# A nanobody against an Erwiniaceae protein

An aspartate sits among the aromatic and polar side chains on the strands of this target, a large polyvalent protein associated domain-containing protein from Erwiniaceae. All structures and outcomes here were computed, and none was measured in an assay.

Target sequence: MIQRSQGRQVVSHIRKDLKIEFPGVKFSVKKQSIDSISINWTNGPTEKEVRRIIVKYSSDFVEIKYIFTDRHYSDVMKRKAVEMIIRKFGRYLDGEEITLERFNKGELYHVGQVYFRHGQGVQGEIKATLENMKE

Starting nanobody: EVQLVESGGGLVQAGGSLRLSCAASGRTFSTLIMGWFRQAPGKERTFVARITVSGGSTYYADSVKGRFTISRDNAKNTVYLQMNSLKPEDTAIYYCAAKDYPPGFYPYSYWGQGTQVTVSS

This is the structural model for those sequences.
């Protein structure tokens, strides 16, 4: 077997495993390079849940050395997370309005810095909320 | 629709430094996951570094950890790769890559033309 085809076999196995474990979720599983794969999906399971399924493909004997997961969120899911944060902290914090539009633009890092030890303000708090939400 | 242009490559002696730049145009830069890949002579393209949309998380290949730093400047629509302590095995064509993930659509991948880095002994 030619070494170059190994990555395509790993991609095929990952797609099969994810379809079995999360049958209603559409995953994009693609090689980025000979040694890396990128996995993308919207909403669906958390990154932790996906990582648990694919960890077996991180073996040192396989040419694929880097497997990246990137979970994306619909506006509906993001709005829900933003509303949860507004309920907790108010629509305004530090004189700044908390909105979905500003979250989408990455404009909330400076907001609420004194309240959040992670250093990423309201932006980071909304991201953390999303990361724990399930569809 | 995204165009990527690399610059900053060249010839450098081992132990030296180079800073690569990748200017992006077209779609909104702030929605792109940016990365660097390299292709050594006679080899296939391999991963070097990536940076998330927000710039909050960076990832590096084992062979470059501690020597290379990826960063982005959203105001200038530019991603950088600072390469320190360069070794002859870092000799390669370096490619900038972007992944655009528009809402409701399948992700797109974009590549630059590449810039040559040559590290001499």
């Amino acid at each position: 077997m030619i070494q170059r085809s190994q990555g395509r076999q790993v991609v095929s196995h990952i797609r099969k495993d994810l379809k079995i474990e999360f049958p209603g979720v559409k995953f994009s599983v693609k090689k980025q390079s000979i040694d890396s794969i990128s996995i993308n999906w919207t909403n669906g399971p958390t990154e932790k849940e996906v990582r648990r399924i694919i960890v077996k493909y991180s073996s040192d004997f396989v040419e694929i050395k880097y497997i990246f997961t990137d979970r994306h969120y619909s506006d509906v899911m993001k709005r829900k997370a933003v509303e949860m944060i507004i309920r907790k902290f108010g629509r305004y914090l530090d004189g700044e309005e908390i909105t979905l539009e500003r979250f989408n633009k990455g404009e909330l890092y400076h907001v609420g810095q004194v309240y959040f030890r992670h250093g990423q303000g309201v932006q980071g708090e909304i991201k953390a909320t999303l990361e724990n939400m399930k569809e | 629709e995204v165009q990527l242009v690399e610059s900053g490559g060249g010839l450098v002696q081992a132990g030296g430094s180079l800073r690569l730049s990748c200017a992006a145009s077209g779609r909104t830069f702030s929605t792109l996951i940016m990365g660097w890949f390299r292709q050594a002579p006679g080899k296939e393209r391999t991963f070097v570094a990536r940076i998330t949309v927000s710039g909050g998380s960076t990832y590096y290949a084992d062979s470059v950890k501690g020597r290379f730093t990826i960063s982005r400047d959203n105001a200038k629509n530019t991603v950088y790769l600072q390469m320190n302590s360069l070794k002859p095995e870092d000799t390669a064509i370096y490619y900038c890559a972007a992944k655009d993930y528009p809402p409701g659509f399948y992700p797109y991948s974009y590549w630059g033309q590449g810039t040559q880095v040559t590290v001499s002994s």

Numbering runs sequentially along each chain, not by an antibody scheme. At the start, that aspartate, target Asp70, formed a salt bridge with binder Arg50, while the nanobody's framework lay against target Gln32 to Asp35, Tyr66 and Phe68. Each step mutated the incumbent, the best binder design so far, and was compared with it.

## CDR2 and CDR3 at the edges of the site

With Ser54Phe, the binder was predicted to bind the target more avidly. In CDR2, the serine had only grazed target Tyr109 and Lys127. Phenylalanine rested against target Gly106, Tyr109 and Gln123 and made a backbone hydrogen bond to Tyr109, probably covering surface beyond serine's reach. Binder Lys99 also gained a salt bridge with target Asp70. This variant became the incumbent.

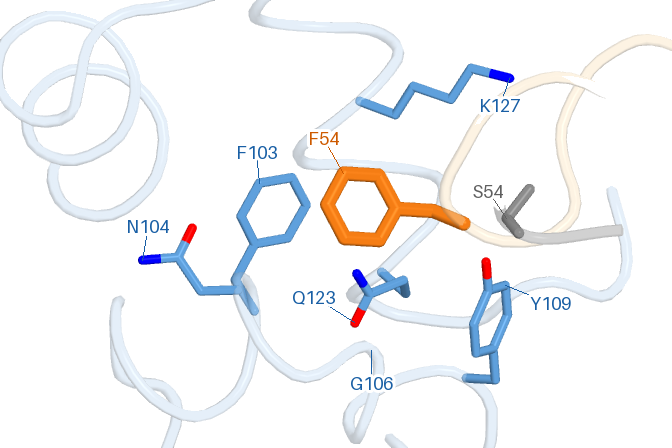
Ser54Phe, with the old side chain gray, the new one orange and target residues, including Gly106, Tyr109 and Gln123, blue. Throughout, dashed lines are the polar contacts of just the one model drawn; the discussion ignores those that don't recur across predictions.

The Tyr101Trp variant's predicted affinity decreased. In CDR3, tryptophan kept tyrosine's contacts with target Asn40, Trp41 and His72 and added a hydrogen bond to Thr42, but binder Phe54 lost contact with target Gly106. The larger ring may have shifted the binder's fit. The incumbent stayed.

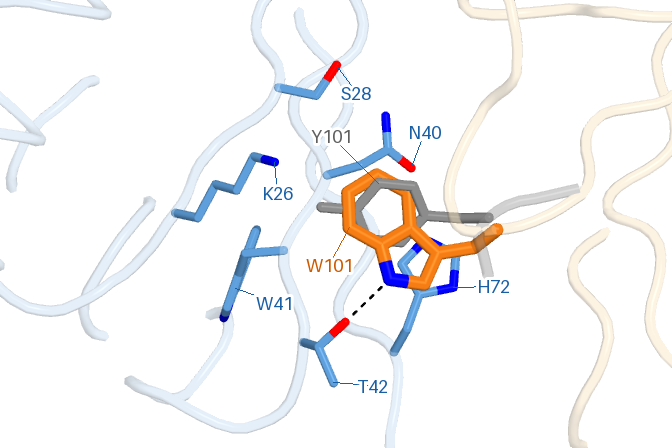
Tyr101Trp beside target Asn40, Trp41, Thr42 and His72.

## The three CDRs and the target's strands

Together, Ile33Gln and Arg50Leu hurt predicted binding severely and were dropped. Ile33 in CDR1 had touched target Asp70, while Arg50 in CDR2 had paired with that carboxylate and leaned on target Phe68. The variant could not be placed reliably. Losing the salt bridge was a plausible cause, but this step did not separate the mutations.

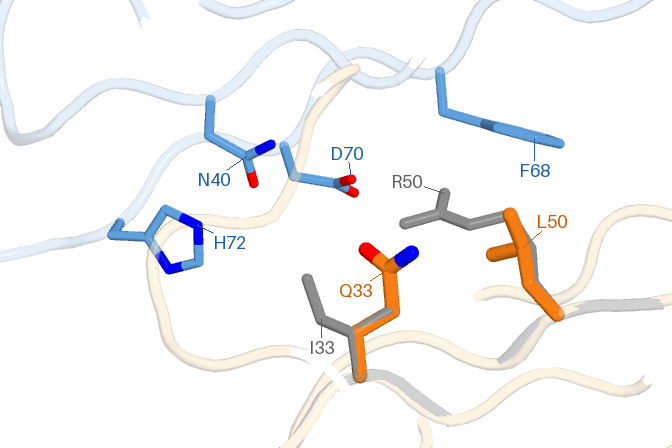
Ile33Gln and Arg50Leu, overlaid on the earlier pose, near target Phe68 and Asp70.

With Val53Trp and Gly104Gln, the binder was expected to bind far less avidly. Val53 in CDR2 had only brushed target Lys127, and Gly104 in CDR3 had no lasting partner. No dependable complex emerged, which those sparse contacts did not explain. Neither mutation was kept.

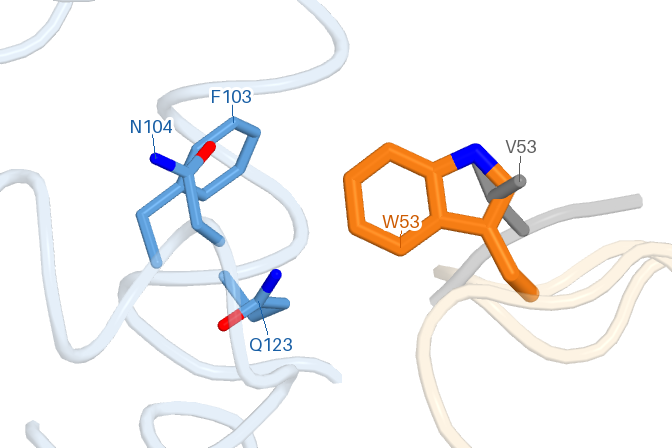
Val53Trp near target Phe103, Asn104 and Gln123.

The Pro107Leu variant's computed affinity fell sharply. This CDR3 proline had rested on target Asn40, and with leucine the binder's position became uncertain. Proline restricts the backbone, so it may have held the loop in shape. It was retained.

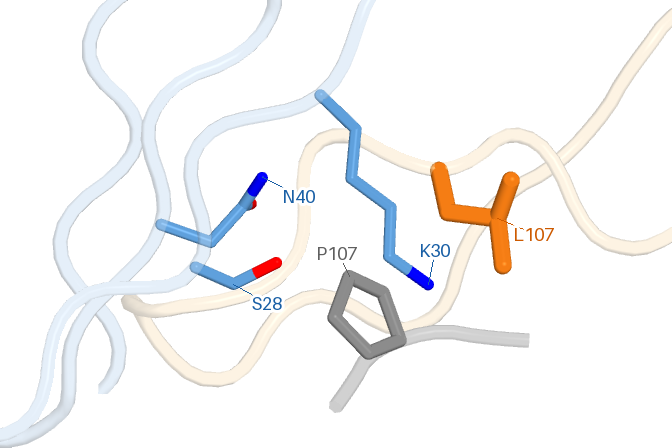
Pro107Leu, overlaid on the earlier pose, with target Ser28, Lys30 and Asn40.

The Tyr101Ile change was about neutral for predicted binding, and the incumbent stood. Isoleucine kept the contact with target His72 but gave up those with Asn40 and Trp41, suggesting that an aromatic ring was not essential here.

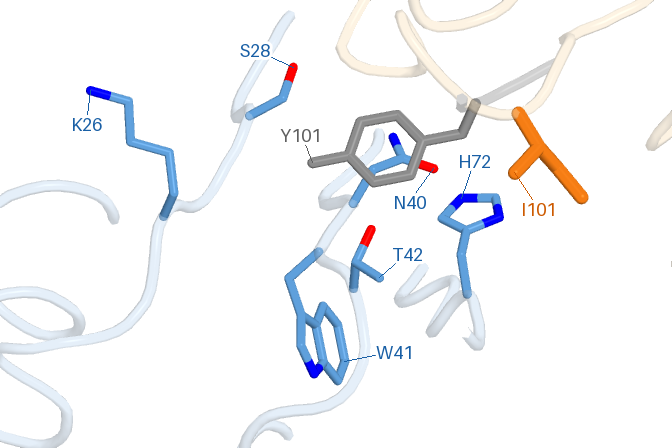
Tyr101Ile with target Asn40, Trp41 and His72.

With Ile33Lys and Tyr101His, the binder was predicted to bind much less avidly. The original residues had met target Asp70 and the Asn40, Trp41 and His72 patch, respectively; the variant had no trustworthy placement. A lysine near an aspartate thus did not guarantee a gain, though neither mutation could be blamed alone. Both were discarded.

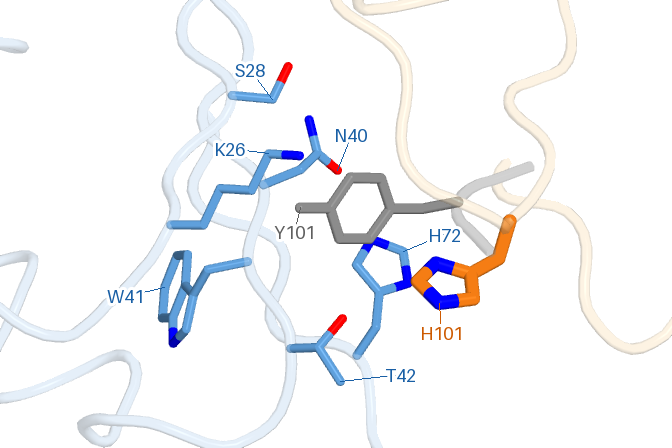
Tyr101His, overlaid on the earlier pose, near target Asn40, Trp41 and His72.

The Lys99Arg variant's modelled affinity decreased greatly. Lys99 in CDR3 had made a hydrogen bond to target Ser38 and a salt bridge with Asp70. Arginine preserved the charge, yet gave no reliable complex. Its broad, flat tip perhaps could not replace lysine's compact amine between those partners. Lysine stayed.

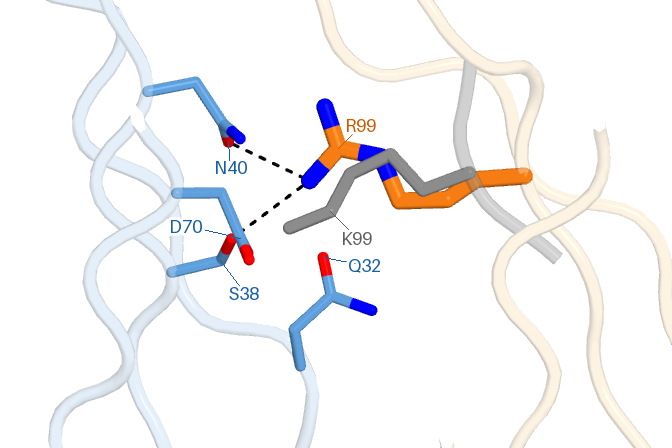
Lys99Arg among target Gln32, Ser38, Asn40 and Asp70.

The Arg50Trp change badly hurt predicted binding and was rejected. Arginine had both lain against target Phe68 and paired with Asp70, whereas tryptophan's contacts could not be established. Like leucine earlier, it offered hydrophobic surface without charge, consistent with a need for the salt bridge.

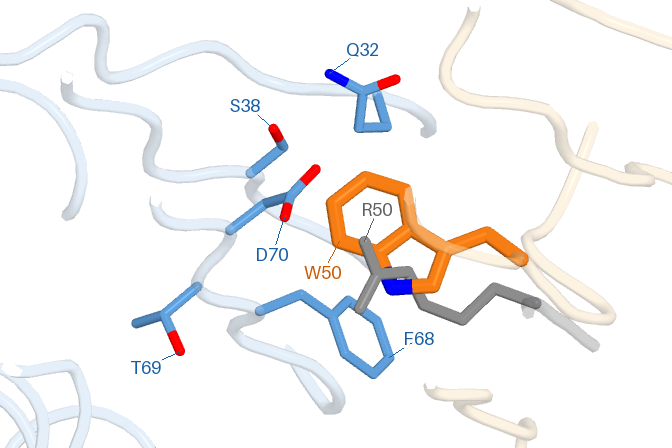
Arg50Trp beside target Phe68, Thr69 and Asp70.

With Tyr101Lys, the binder was expected to bind far less avidly. Tyrosine's fit against target Asn40, Trp41 and His72 gave way to an uncertain arrangement. Since isoleucine had been tolerated, the added charge seemed a likelier cause than the missing ring. The incumbent was unchanged.

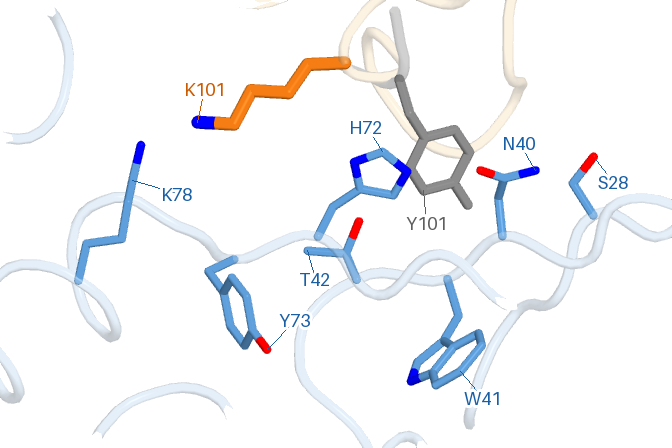
Tyr101Lys near target Asn40, Trp41, His72 and Lys78.

The Ile33Pro variant's predicted affinity dropped steeply, and isoleucine was kept. It had touched target Asp70, but no convincing binding geometry was found with proline. Lacking a backbone amide hydrogen, proline may have distorted the end of CDR1.

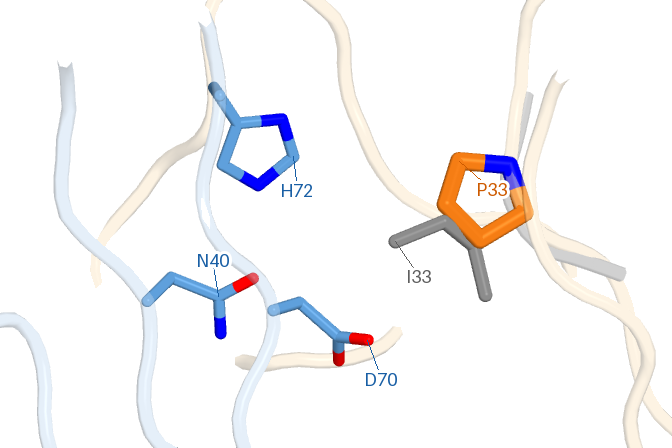
Ile33Pro, overlaid on the earlier pose, with target Asn40, Asp70 and His72.

## The target's Tyr109 loop and the CDR3 side

Together, Gly56Arg and Tyr101Trp greatly helped predicted binding, and both entered the incumbent. In CDR2, Gly56 had lacked a stable partner, whereas arginine lay against target Tyr109, plausibly because its flat, positive group suits an aromatic ring. Trp101 again kept tyrosine's contacts and added the hydrogen bond to target Thr42. Binder Lys99 gained a hydrogen bond to target Asn40. Binder Phe54 gained contact with target Lys105 but lost Gln123 and its backbone bond to Tyr109. Because Tyr101Trp alone had fared worse, the gain pointed to Arg56, alone or in cooperation with the tryptophan.

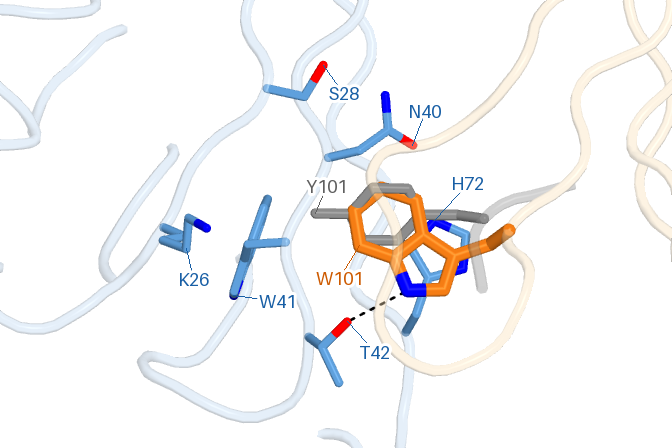
Tyr101Trp with target Ser28, Asn40, Trp41, Thr42 and His72.

With Phe54Lys, the binder was predicted to bind much less avidly. The ring had covered target Lys105, Gly106 and Tyr109, and the variant could not be positioned with any certainty. Lysine removed aromatic surface and may have been repelled by target Lys105. Phenylalanine stayed.

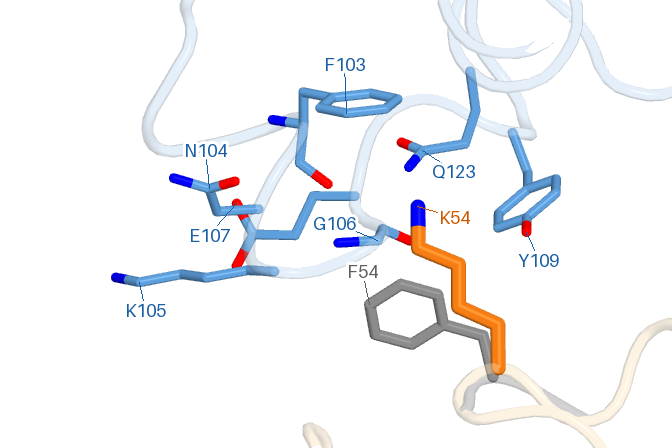
Phe54Lys, overlaid on the earlier pose, near target Lys105, Gly106 and Tyr109.

The Tyr106Gly variant's computed affinity increased, making it the incumbent. This CDR3 tyrosine had by then been touching and hydrogen bonding to target Lys26, while glycine made no persistent contact. The contacts did not explain the gain; a more flexible loop may have settled more easily.

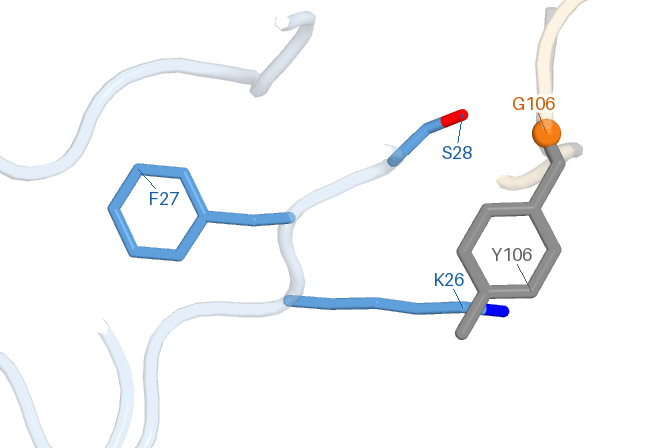
Binder Tyr106Gly beside target Lys26, Phe27 and Ser28.

The paired Phe54Ser and Arg56Gly changes hurt predicted binding and were not adopted. Phe54 had met target Lys105 and Gly106, and Arg56 had met Tyr109. Serine merely skimmed Tyr109, and glycine held no contact. This reversion supported the value of the two larger side chains without separating their contributions.

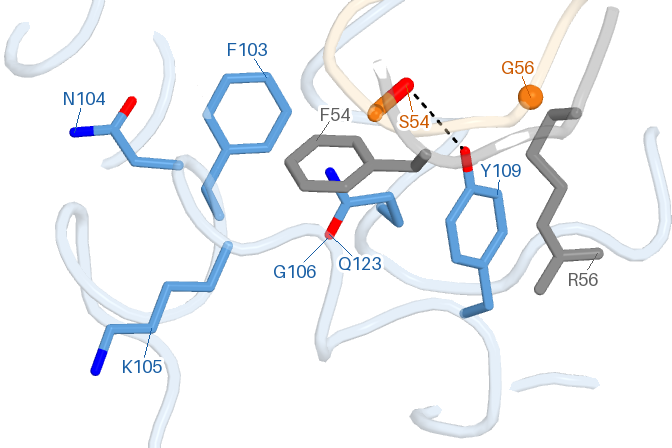
Phe54Ser and Arg56Gly near target Lys105, Gly106 and Tyr109.

With Lys99Thr, the binder was expected to bind far less avidly. Lysine had hydrogen bonded to target Ser38 and Asn40, rested on Asn40 and paired with Asp70; threonine left the complex poorly defined. Taken with the arginine result, this suggested that both charge and shape mattered. Lysine was retained.

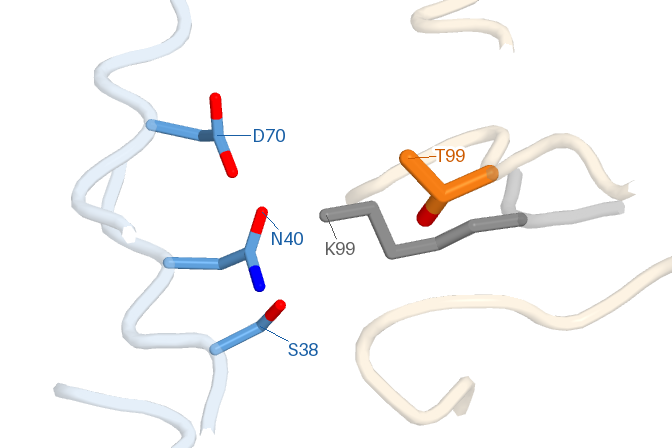
Lys99Thr with target Ser38, Asn40 and Asp70.

## The whole interface

The best design carried Ser54Phe, Gly56Arg, Tyr101Trp and Tyr106Gly. Its interface was confidently modelled, and its predicted binding was far better than at the start.

Final sequence: EVQLVESGGGLVQAGGSLRLSCAASGRTFSTLIMGWFRQAPGKERTFVARITVFGRSTYYADSVKGRFTISRDNAKNTVYLQMNSLKPEDTAIYYCAAKDWPPGFGPYSYWGQGTQVTVSS

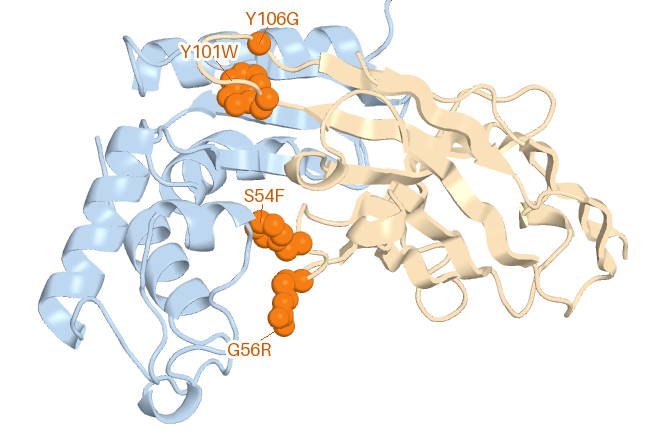
The final complex, with the target pale blue, the binder pale orange and the mutated side chains as orange spheres.

The predictions favored two positive side chains at target Asp70: binder Arg50, which also met target Phe68, and specifically a lysine at binder position 99, which also reached target Ser38 and Asn40. Against the target's Lys105 to Tyr109 stretch, they favored an aromatic ring at binder position 54 and arginine at 56. Binder Phe37, Glu44 to Phe47, Tyr59, Ala61 and Asp62 covered target Gln32 to Asp35, Tyr66 and Phe68, but were never varied.

Elsewhere in the binder, the predictions favored glycine over tyrosine at 106, and keeping Ile33 and Pro107. Position 101 suited an uncharged, largely hydrophobic residue, although tryptophan was carried forward only alongside Arg56. The changes to avoid were replacing Arg50 or Lys99, putting lysine at 54 or 101, introducing proline at 33 or leucine at 107, and combining Val53Trp with Gly104Gln.